Designing a minibinder against a Streptomyces ferric uptake regulator family protein

The target is a ferric uptake regulator family protein from Streptomyces, or possibly one domain of it: MITPPRWGCAEWRRENLLAAISEQGGEWTVGRVKQIYRRWLRRHIYRHTIRLDLARLHRDGHLDRHGDGTPRRFYTLRQEGATS

The starting design is a minibinder of 94 residues: QSAEEKLAEKVEELEKFLEAIGFKDLKSFKELKKLVKKGDSDIDDIAEALGDIEEAMLDAVKAGKATGPTIIILRIINIMYKILDEMDDDDDDD

Modelled complex:
């Protein structure tokens, strides 16, 4: 079955998040992801779910993590057009 | 009861069940204990440690090695995620 799941399959959710980040660019915080997830999923999404989604995309090499030691943590699309 | 005290209690519960399935020495759990004991750790670091423990448990489920304690561990992790949400401050919006 290839229909998009509405039940929060984490892998599918993260694939769609990465696609949106890739299309829109810019700086991505938990709050920004929360806004887009509310539109997609039409329900309350816990902050820790969003936090982990971003962390996993970063761990897997898709995003760069910024804002360490500051109150504002954000991610950007990893700029790996060529191997670093 | 403060969120930090709630986390510490859940770490003790988590240790009990991880020990029961032979995962007491899991690197991510040792990191979690350190972070929670310190008391001023970055919520992102705590969440990552919890996520790594969760991954280890889900790997056990996928391998057909899950037991009752594995399921309890996953429930405790979910509770701890919610405690982290209570500790979260504003201003991570954009």
């Amino acid at each position: 079955m290839i229909t998009p799941p509405r039940w929060g399959c984490a892998e599918w959710r993260r694939e769609n998040l990465l696609a949106a980040i890739s299309e829109q660019g810019g700086e991505w915080t938990v709050g920004r992801v929360k806004q887009i997830y509310r539109r997609w999923l039409r329900r309350h999404i816990y902050r820790h779910t969003i936090r982990l989604d971003l962390a996993r995309l970063h761990r897997d090499g898709h995003l760069d993590r910024h804002g360490d030691g500051t109150p504002r943590r954000f991610y950007t699309l990893r700029q790996e057009g060529a191997t670093s | 009861q403060s969120a930090e005290e709630k986390l510490a209690e859940k770490v003790e519960e988590l240790e009990k069940f991880l020990e029961a399935i032979g995962f007491k020495d899991l690197k991510s759990f040792k990191e979690l204990k350190k972070l929670v004991k310190k008391g001023d750790s970055d919520i992102d670091d705590i969440a990552e440690a919890l996520g790594d423990i969760e991954e280890a448990m889900l790997d056990a489920v996928k391998a057909g090695k899950a037991t009752g304690p594995t399921i309890i561990i996953l429930r405790i992790i979910n509770i701890m995620y919610k405690i982290l949400d209570e500790m979260d401050d504003d201003d991570d919006d954009d």

The target site is rich in arginine. A helix presents R47, H48, R51, L52, A55, R56 and R59, and nearby strands and loops add Y46, R65, P71, R73 and Y75. The binder faces it with helices 3 and 4 and an aspartate-rich tail.

All structures here are computed, and every change in binding is a prediction rather than a measurement. Each variant is made from the best design so far, called the baseline, and compared with it. Edits always refer to binder residues.

1. D85S replaces a helix 4 aspartate that rests against target H48 and hydrogen-bonds to its side chain and backbone. The variant is predicted to bind worse, so the baseline stands. No reliable pose emerges, but serine is probably too short to supply the same hydrogen bonds.

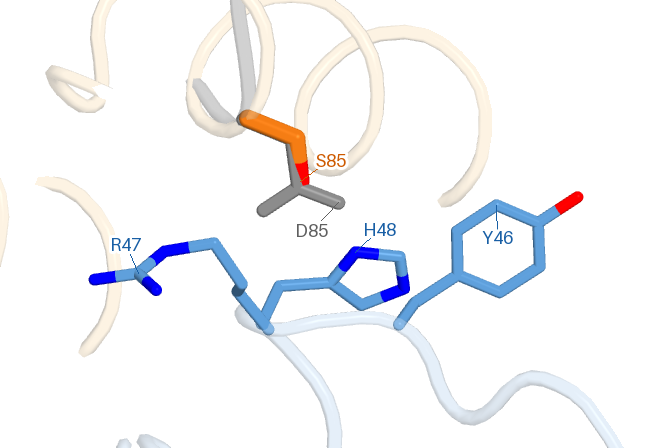
D85S laid onto the baseline pose, with the old side chain gray, the new one orange, and target Y46, R47 and H48 blue. The close-ups each come from a single predicted structure, whose polar contacts are dashed; some don't hold up in repeat predictions, and the text doesn't count them.

2. D44G removes a helix 3 side chain that lies against target R51 and R73 and forms salt bridges with them. Predicted binding is worse, and D44 stays. The variant cannot be placed with confidence. Glycine gives up the charge pairing and may also loosen the helix.

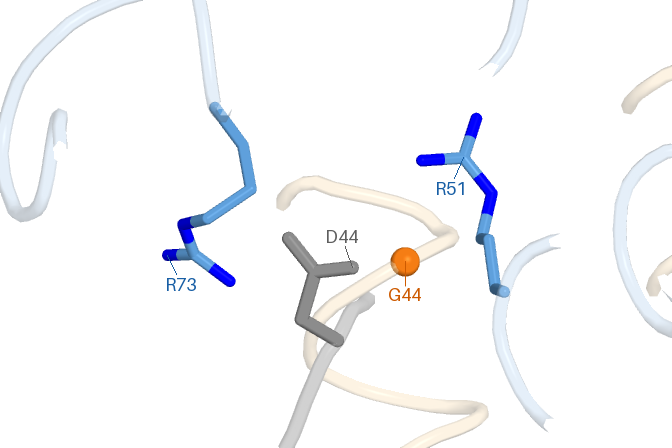
D44G with target R51 and R73.

3. A47V enlarges a helix 3 alanine that touches target R51. This variant is predicted to bind far better and becomes the baseline. Valine keeps that contact and also reaches target H48 and L52, which suggests that its branched, nonpolar side chain fills space that alanine leaves empty.

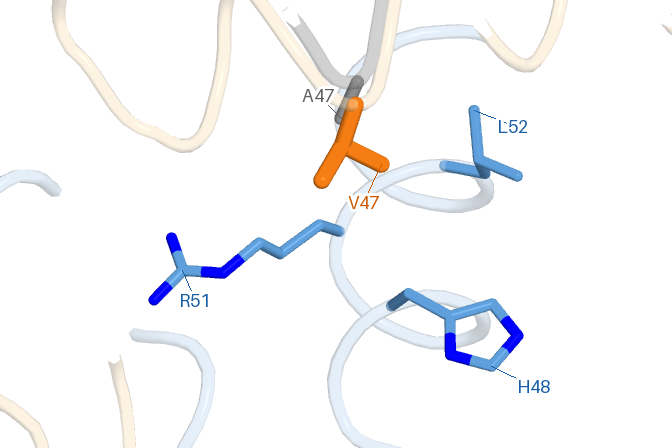
A47V with target H48, R51 and L52.

4. V47Y puts an aromatic ring where valine nestles among target H48, R51 and L52. The prediction is far worse binding, so valine remains. Tyrosine loses target L52, while binder I43 and E48 lose target R51 and A55, respectively. Although binder D52 gains a salt bridge to target R59, the ring seems too large to let the helix sit closely.

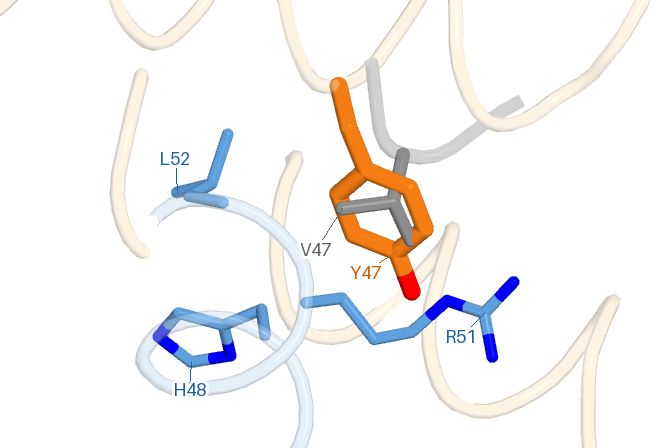
V47Y with target H48, R51 and L52.

5. I43F changes a helix 3 isoleucine that leans on target R51. Predicted binding is about the same, and the edit is not kept. Phenylalanine meets the same arginine, binder D52 gains a salt bridge to target R59, and binder Y81 loses target L52. The extra bulk apparently brings no net benefit.

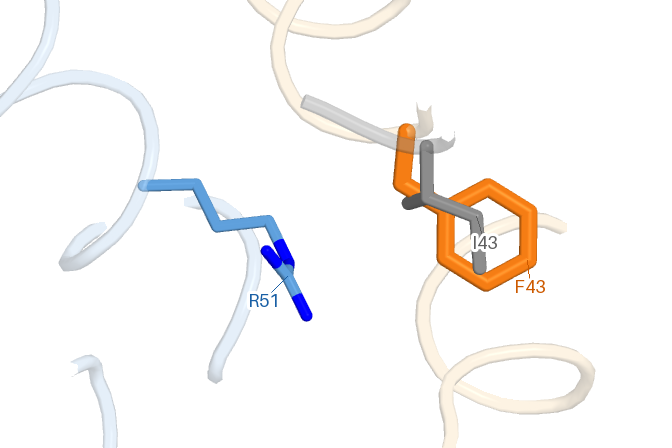
I43F beside target R51.

6. D93L replaces a tail aspartate that only grazes target R47. The variant is predicted to bind about as well as the baseline, which stays. Leucine brushes target T29 instead, so neither side chain seems to contribute much.

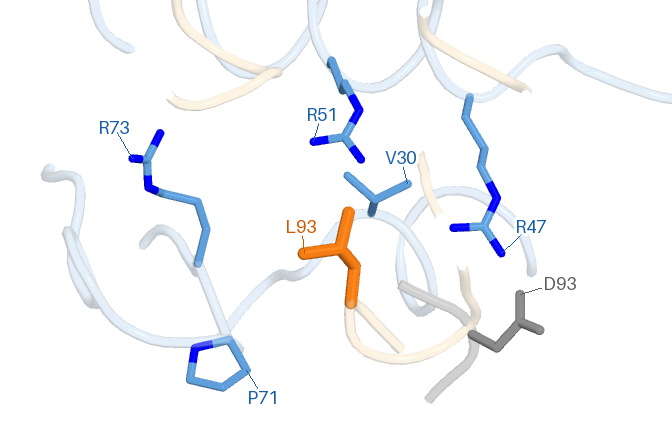
D93L, with the old binder laid onto the new pose, near target V30, R47, R51, P71 and R73.

7. V47D and Y81Q come together. Binder V47 touches target H48, R51 and L52, and binder Y81, in helix 4, touches target H48 and L52. The pair is predicted to bind far worse and is dropped. There is no dependable pose. Polar groups may be costly to bury in this patch, but the effects of the two edits cannot be separated.

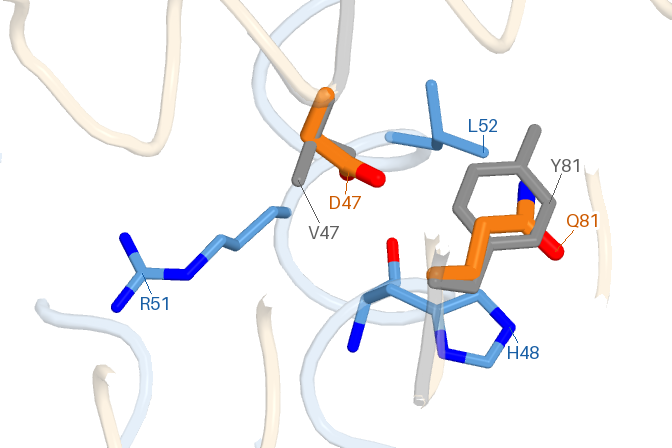
V47D and Y81Q laid onto the baseline pose, with target H48, R51 and L52.

8. D85F exchanges the aspartate hydrogen-bonded to target H48 for phenylalanine. Binding is predicted to be far worse, and D85 is retained. The binder's placement is uncertain, but the ring cannot replace those hydrogen bonds and may also crowd the target backbone.

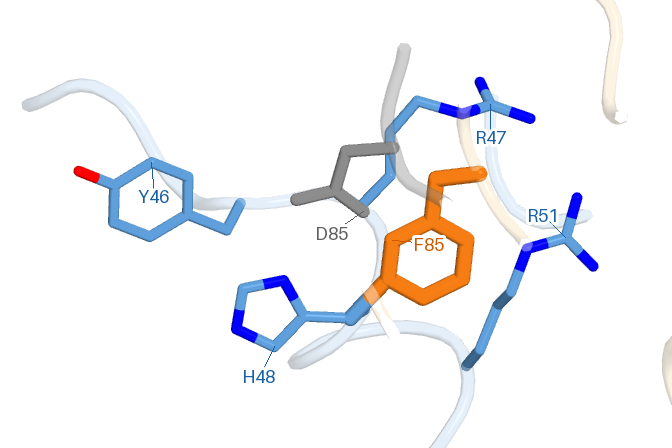
D85F with target Y46, R47, H48 and R51.

9. D42E lengthens a loop residue that forms a salt bridge with target R73 near the like-charged target D68, while E48T shortens a helix 3 residue resting on target A55. Predicted binding is essentially unchanged, and neither edit is kept. Binder E42 retains the bridge and the unfavorable neighbor, adding a hydrogen bond to the backbone of target G69. Binder T48 only skims target L52 and A55. A small gain and a small loss may cancel.

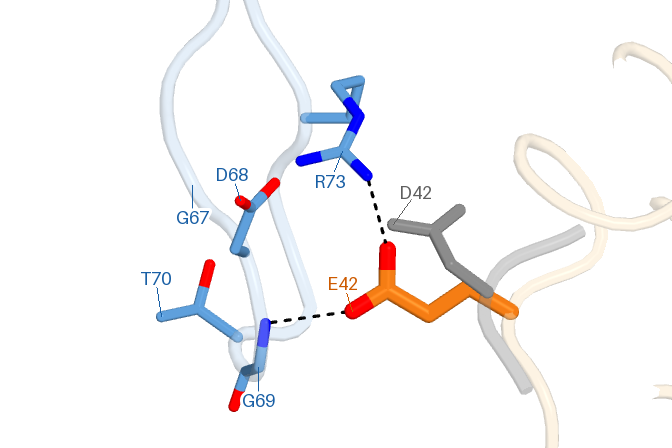
D42E with target G67, D68, G69, T70 and R73.

10. E55Y replaces a helix 3 glutamate that forms salt bridges with target R56 and R59. The variant is predicted to bind worse and is set aside. Tyrosine finds no lasting partner, and binder G51 and D52 lose their links to target R56. New salt bridges from binder E48 and D52 to target R59 apparently do not compensate.

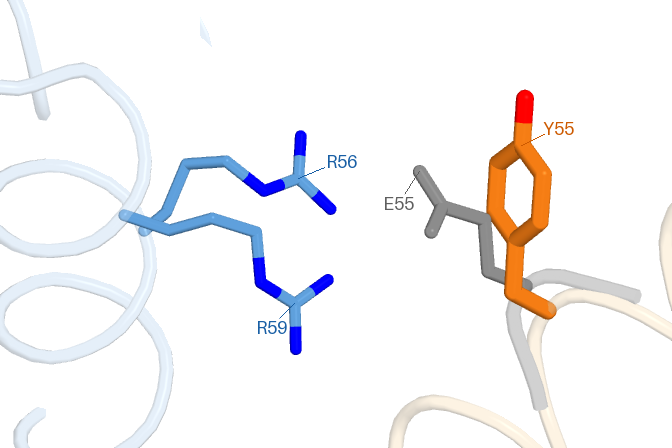
E55Y with target R56 and R59.

11. G51E adds a side chain to a helix 3 glycine whose backbone hydrogen-bonds to target R56. Far worse binding is predicted, so glycine stays. No trustworthy pose is available. Although the charge suits the nearby arginines, the helices probably approach too closely here to admit glutamate.

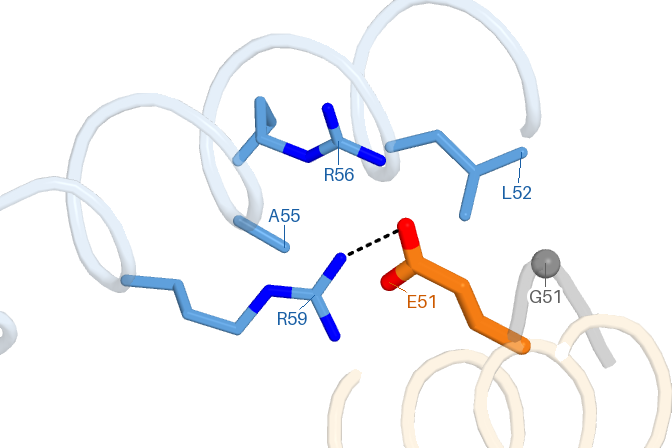
G51E with target L52, A55, R56 and R59.

12. I43L swaps the isoleucine against target R51 for its isomer. The variant is predicted to bind better and becomes the baseline, carrying A47V with it. Leucine touches that arginine only lightly, and binder Y81 loses target L52, so the contacts do not explain the gain. Leucine's greater preference for helices is one possibility.

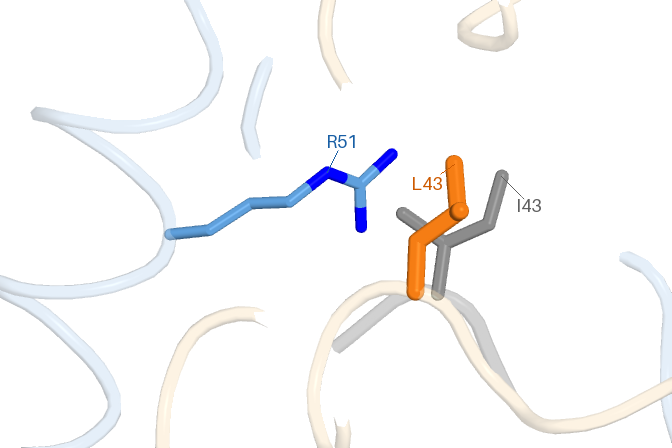
I43L beside target R51.

13. E55Y is now made on the L43 baseline, where the glutamate pairs with target R59. This time the variant is predicted to bind far worse, and E55 remains. Tyrosine again has no stable contact, and binder G51 and D52 again lose target R56. Binder E48 gains target R59 and binder Y81 regains target L52, but the lost charge and disturbed polar network seem to matter more.

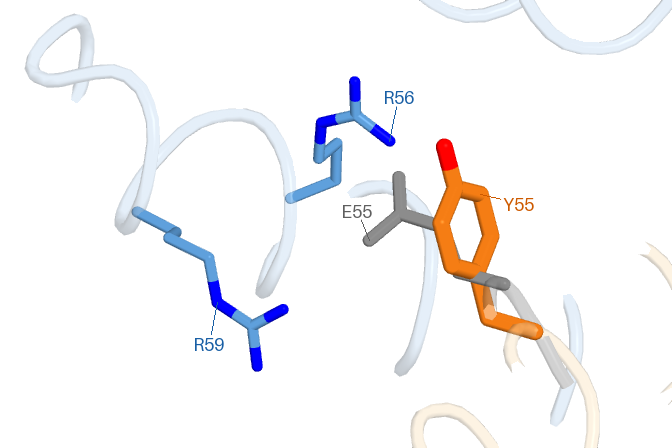
E55Y with target R56 and R59.

14. E48L and Y81F make two positions less polar. Binder E48 lies against target A55, and binder Y81 against target H48. Together they are predicted to bind better, and both enter the baseline. Leucine spreads across target A55, R56 and R59, while phenylalanine keeps the histidine contact. Binder D42 and D90 gain salt bridges to target R65 and R51, respectively, and binder D44 hydrogen-bonds to target Y75, though binder E55 loses target R59. Leucine may suit the arginines' aliphatic stems, but neither edit can be credited alone.

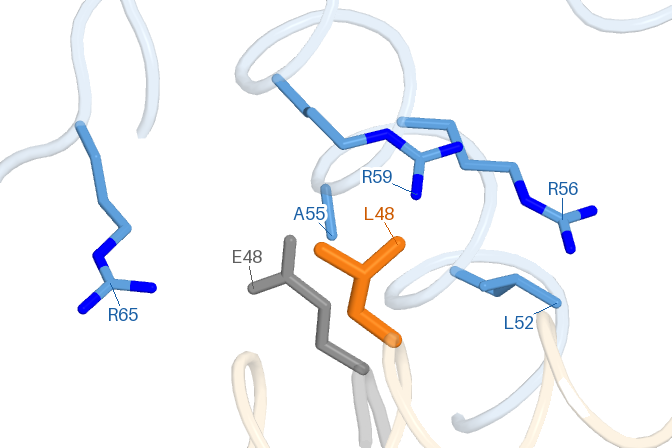
E48L with target L52, A55, R56, R59 and R65.

15. K27P alters a helix 2 lysine that makes no sustained contact with the target. Predicted binding hardly moves, and the baseline is unchanged. Proline likewise has no partner, so distance from the site probably explains the result. It could still strain the binder's own helix.

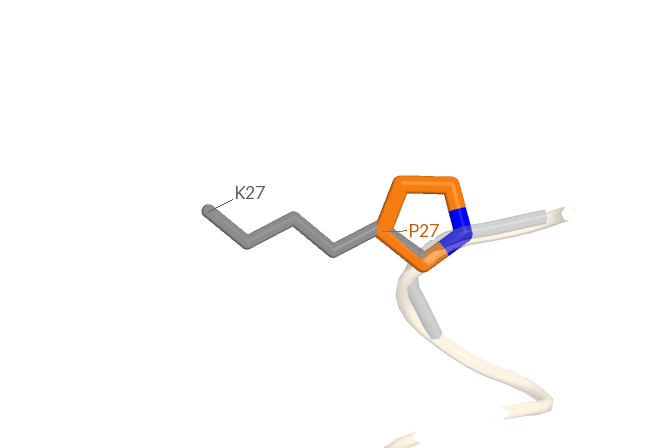
K27P, with no target residue near enough to be drawn.

16. D85E lengthens the acid that hydrogen-bonds to target H48. The variant is predicted to bind about equally well and is not adopted. Glutamate keeps those bonds, adds one to the backbone of target R47, and lies against target Y46 and R47. Set beside serine and phenylalanine, this suggests that the carboxylate matters more than its exact reach.

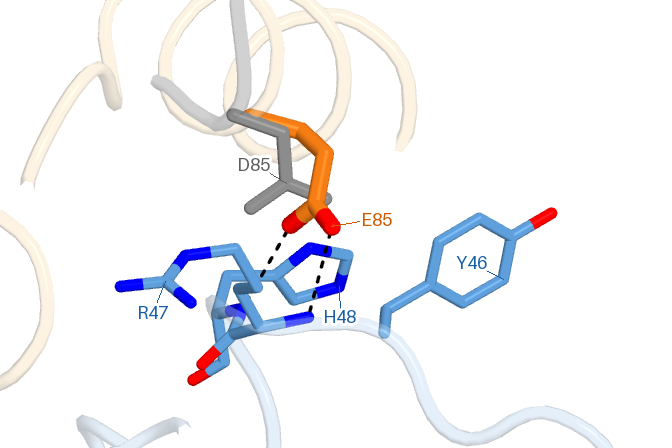
D85E with target Y46, R47 and H48.

17. G51P replaces the glycine whose backbone bonds to target R56, and D92Q neutralizes a tail residue that touches target T29 and pairs with target R47. The combination is predicted to bind far worse and is discarded. Proline meets target L52 without the hydrogen bond, glutamine moves to target P71, and binder D52 loses its salt bridges to target R56 and R59. Proline plausibly distorts helix 3, though the lost tail charge may contribute.

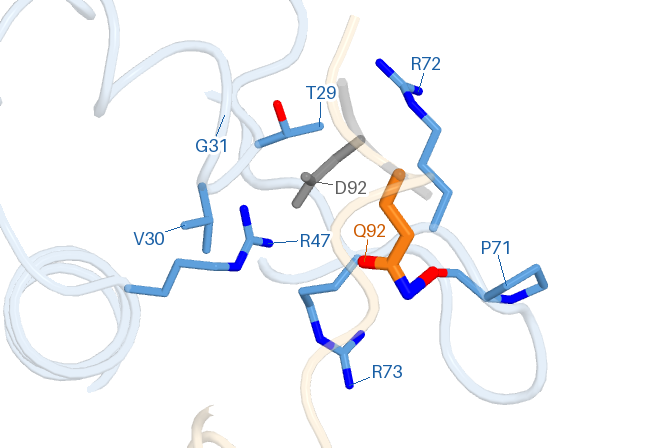
D92Q with target T29, V30, G31, R47, P71, R72 and R73.

18. D45N neutralizes a helix 3 aspartate paired with target R65, and L48Q replaces the leucine covering target A55, R56 and R59. Predicted binding is far worse, so neither is carried forward. Asparagine holds target R65 by a hydrogen bond alone, and glutamine keeps only target A55. Binder D42 and D44 also lose target R65 and Y75, respectively. Weaker charge pairing, reduced nonpolar contact or both could be responsible.

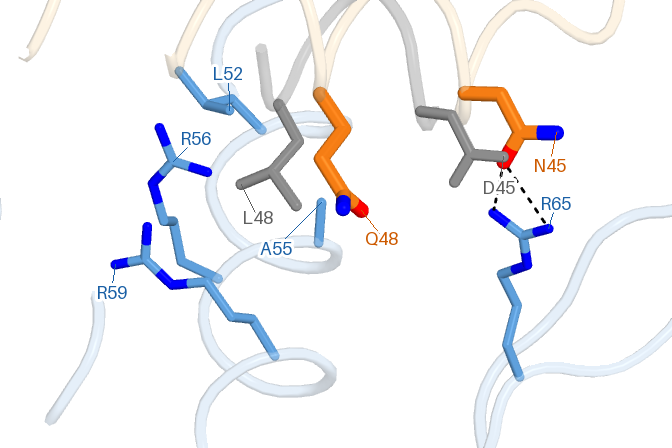
L48Q and D45N with target L52, A55, R56, R59 and R65.

19. D93L and D94V make the tip of the tail nonpolar, where the aspartates have only glancing contact with target G31 and Q35. The variant is predicted to bind much like the baseline, which is kept. Both new residues hydrogen-bond to target R72 through their backbones, and binder D92 shifts from target T29 to G31. The tip seems able to rearrange at little cost.

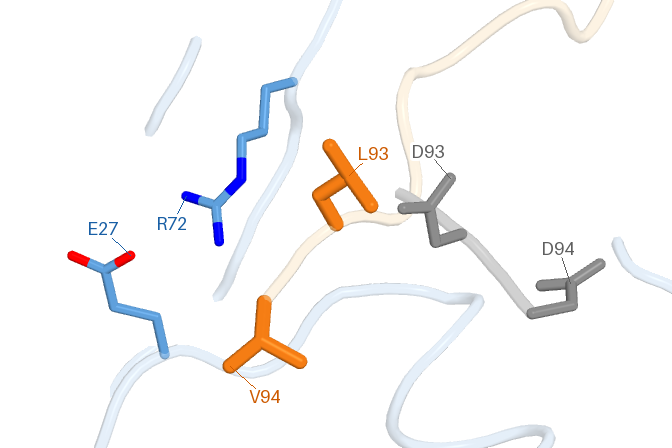
D94V and D93L, with the old binder laid onto the new pose, near target E27 and R72.

The best design overall is variant 14, which carries I43L, A47V, E48L and Y81F and is predicted to bind far better than the start, with a confidently modelled interface: QSAEEKLAEKVEELEKFLEAIGFKDLKSFKELKKLVKKGDSDLDDIVLALGDIEEAMLDAVKAGKATGPTIIILRIINIMFKILDEMDDDDDDD

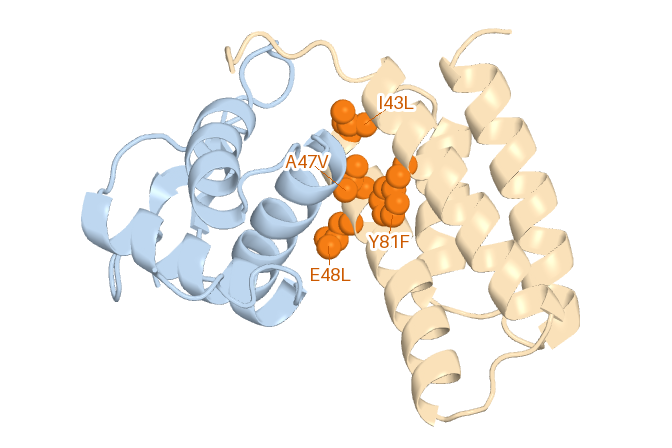
The final complex, with the target pale blue, the binder pale orange, and side chains that differ from the start as orange spheres.

For this target, the predictions favor a close-fitting nonpolar center surrounded by acids. At binder position 47, valine fits against target R51 and L52 and is preferred to both the smaller alanine and the bulky tyrosine. Leucine is favored at binder position 43. Binder L48 and F81 are favored as a pair, the first covering target A55, R56 and R59 and the second meeting target H48.

Around that center, binder D42, D44, D45, D52 and E55 pair with target arginines, and single edits support the acids at 44 and 55 most directly. Binder position 85 appears to need a carboxylate, either aspartate or glutamate, for target H48. In the tail, binder D88, D90 and D92 pair with target R47 or R51, though none is tested alone, while positions 93 and 94 tolerate nonpolar residues.

The predictions argue against the aromatic residues tried at binder positions 47, 55 and 85, and for keeping glycine at 51, where the backbone meets target R56. They also disfavor the combinations that make the center polar. Even on so positive a surface, an added acid appears to need both room and a well-placed partner.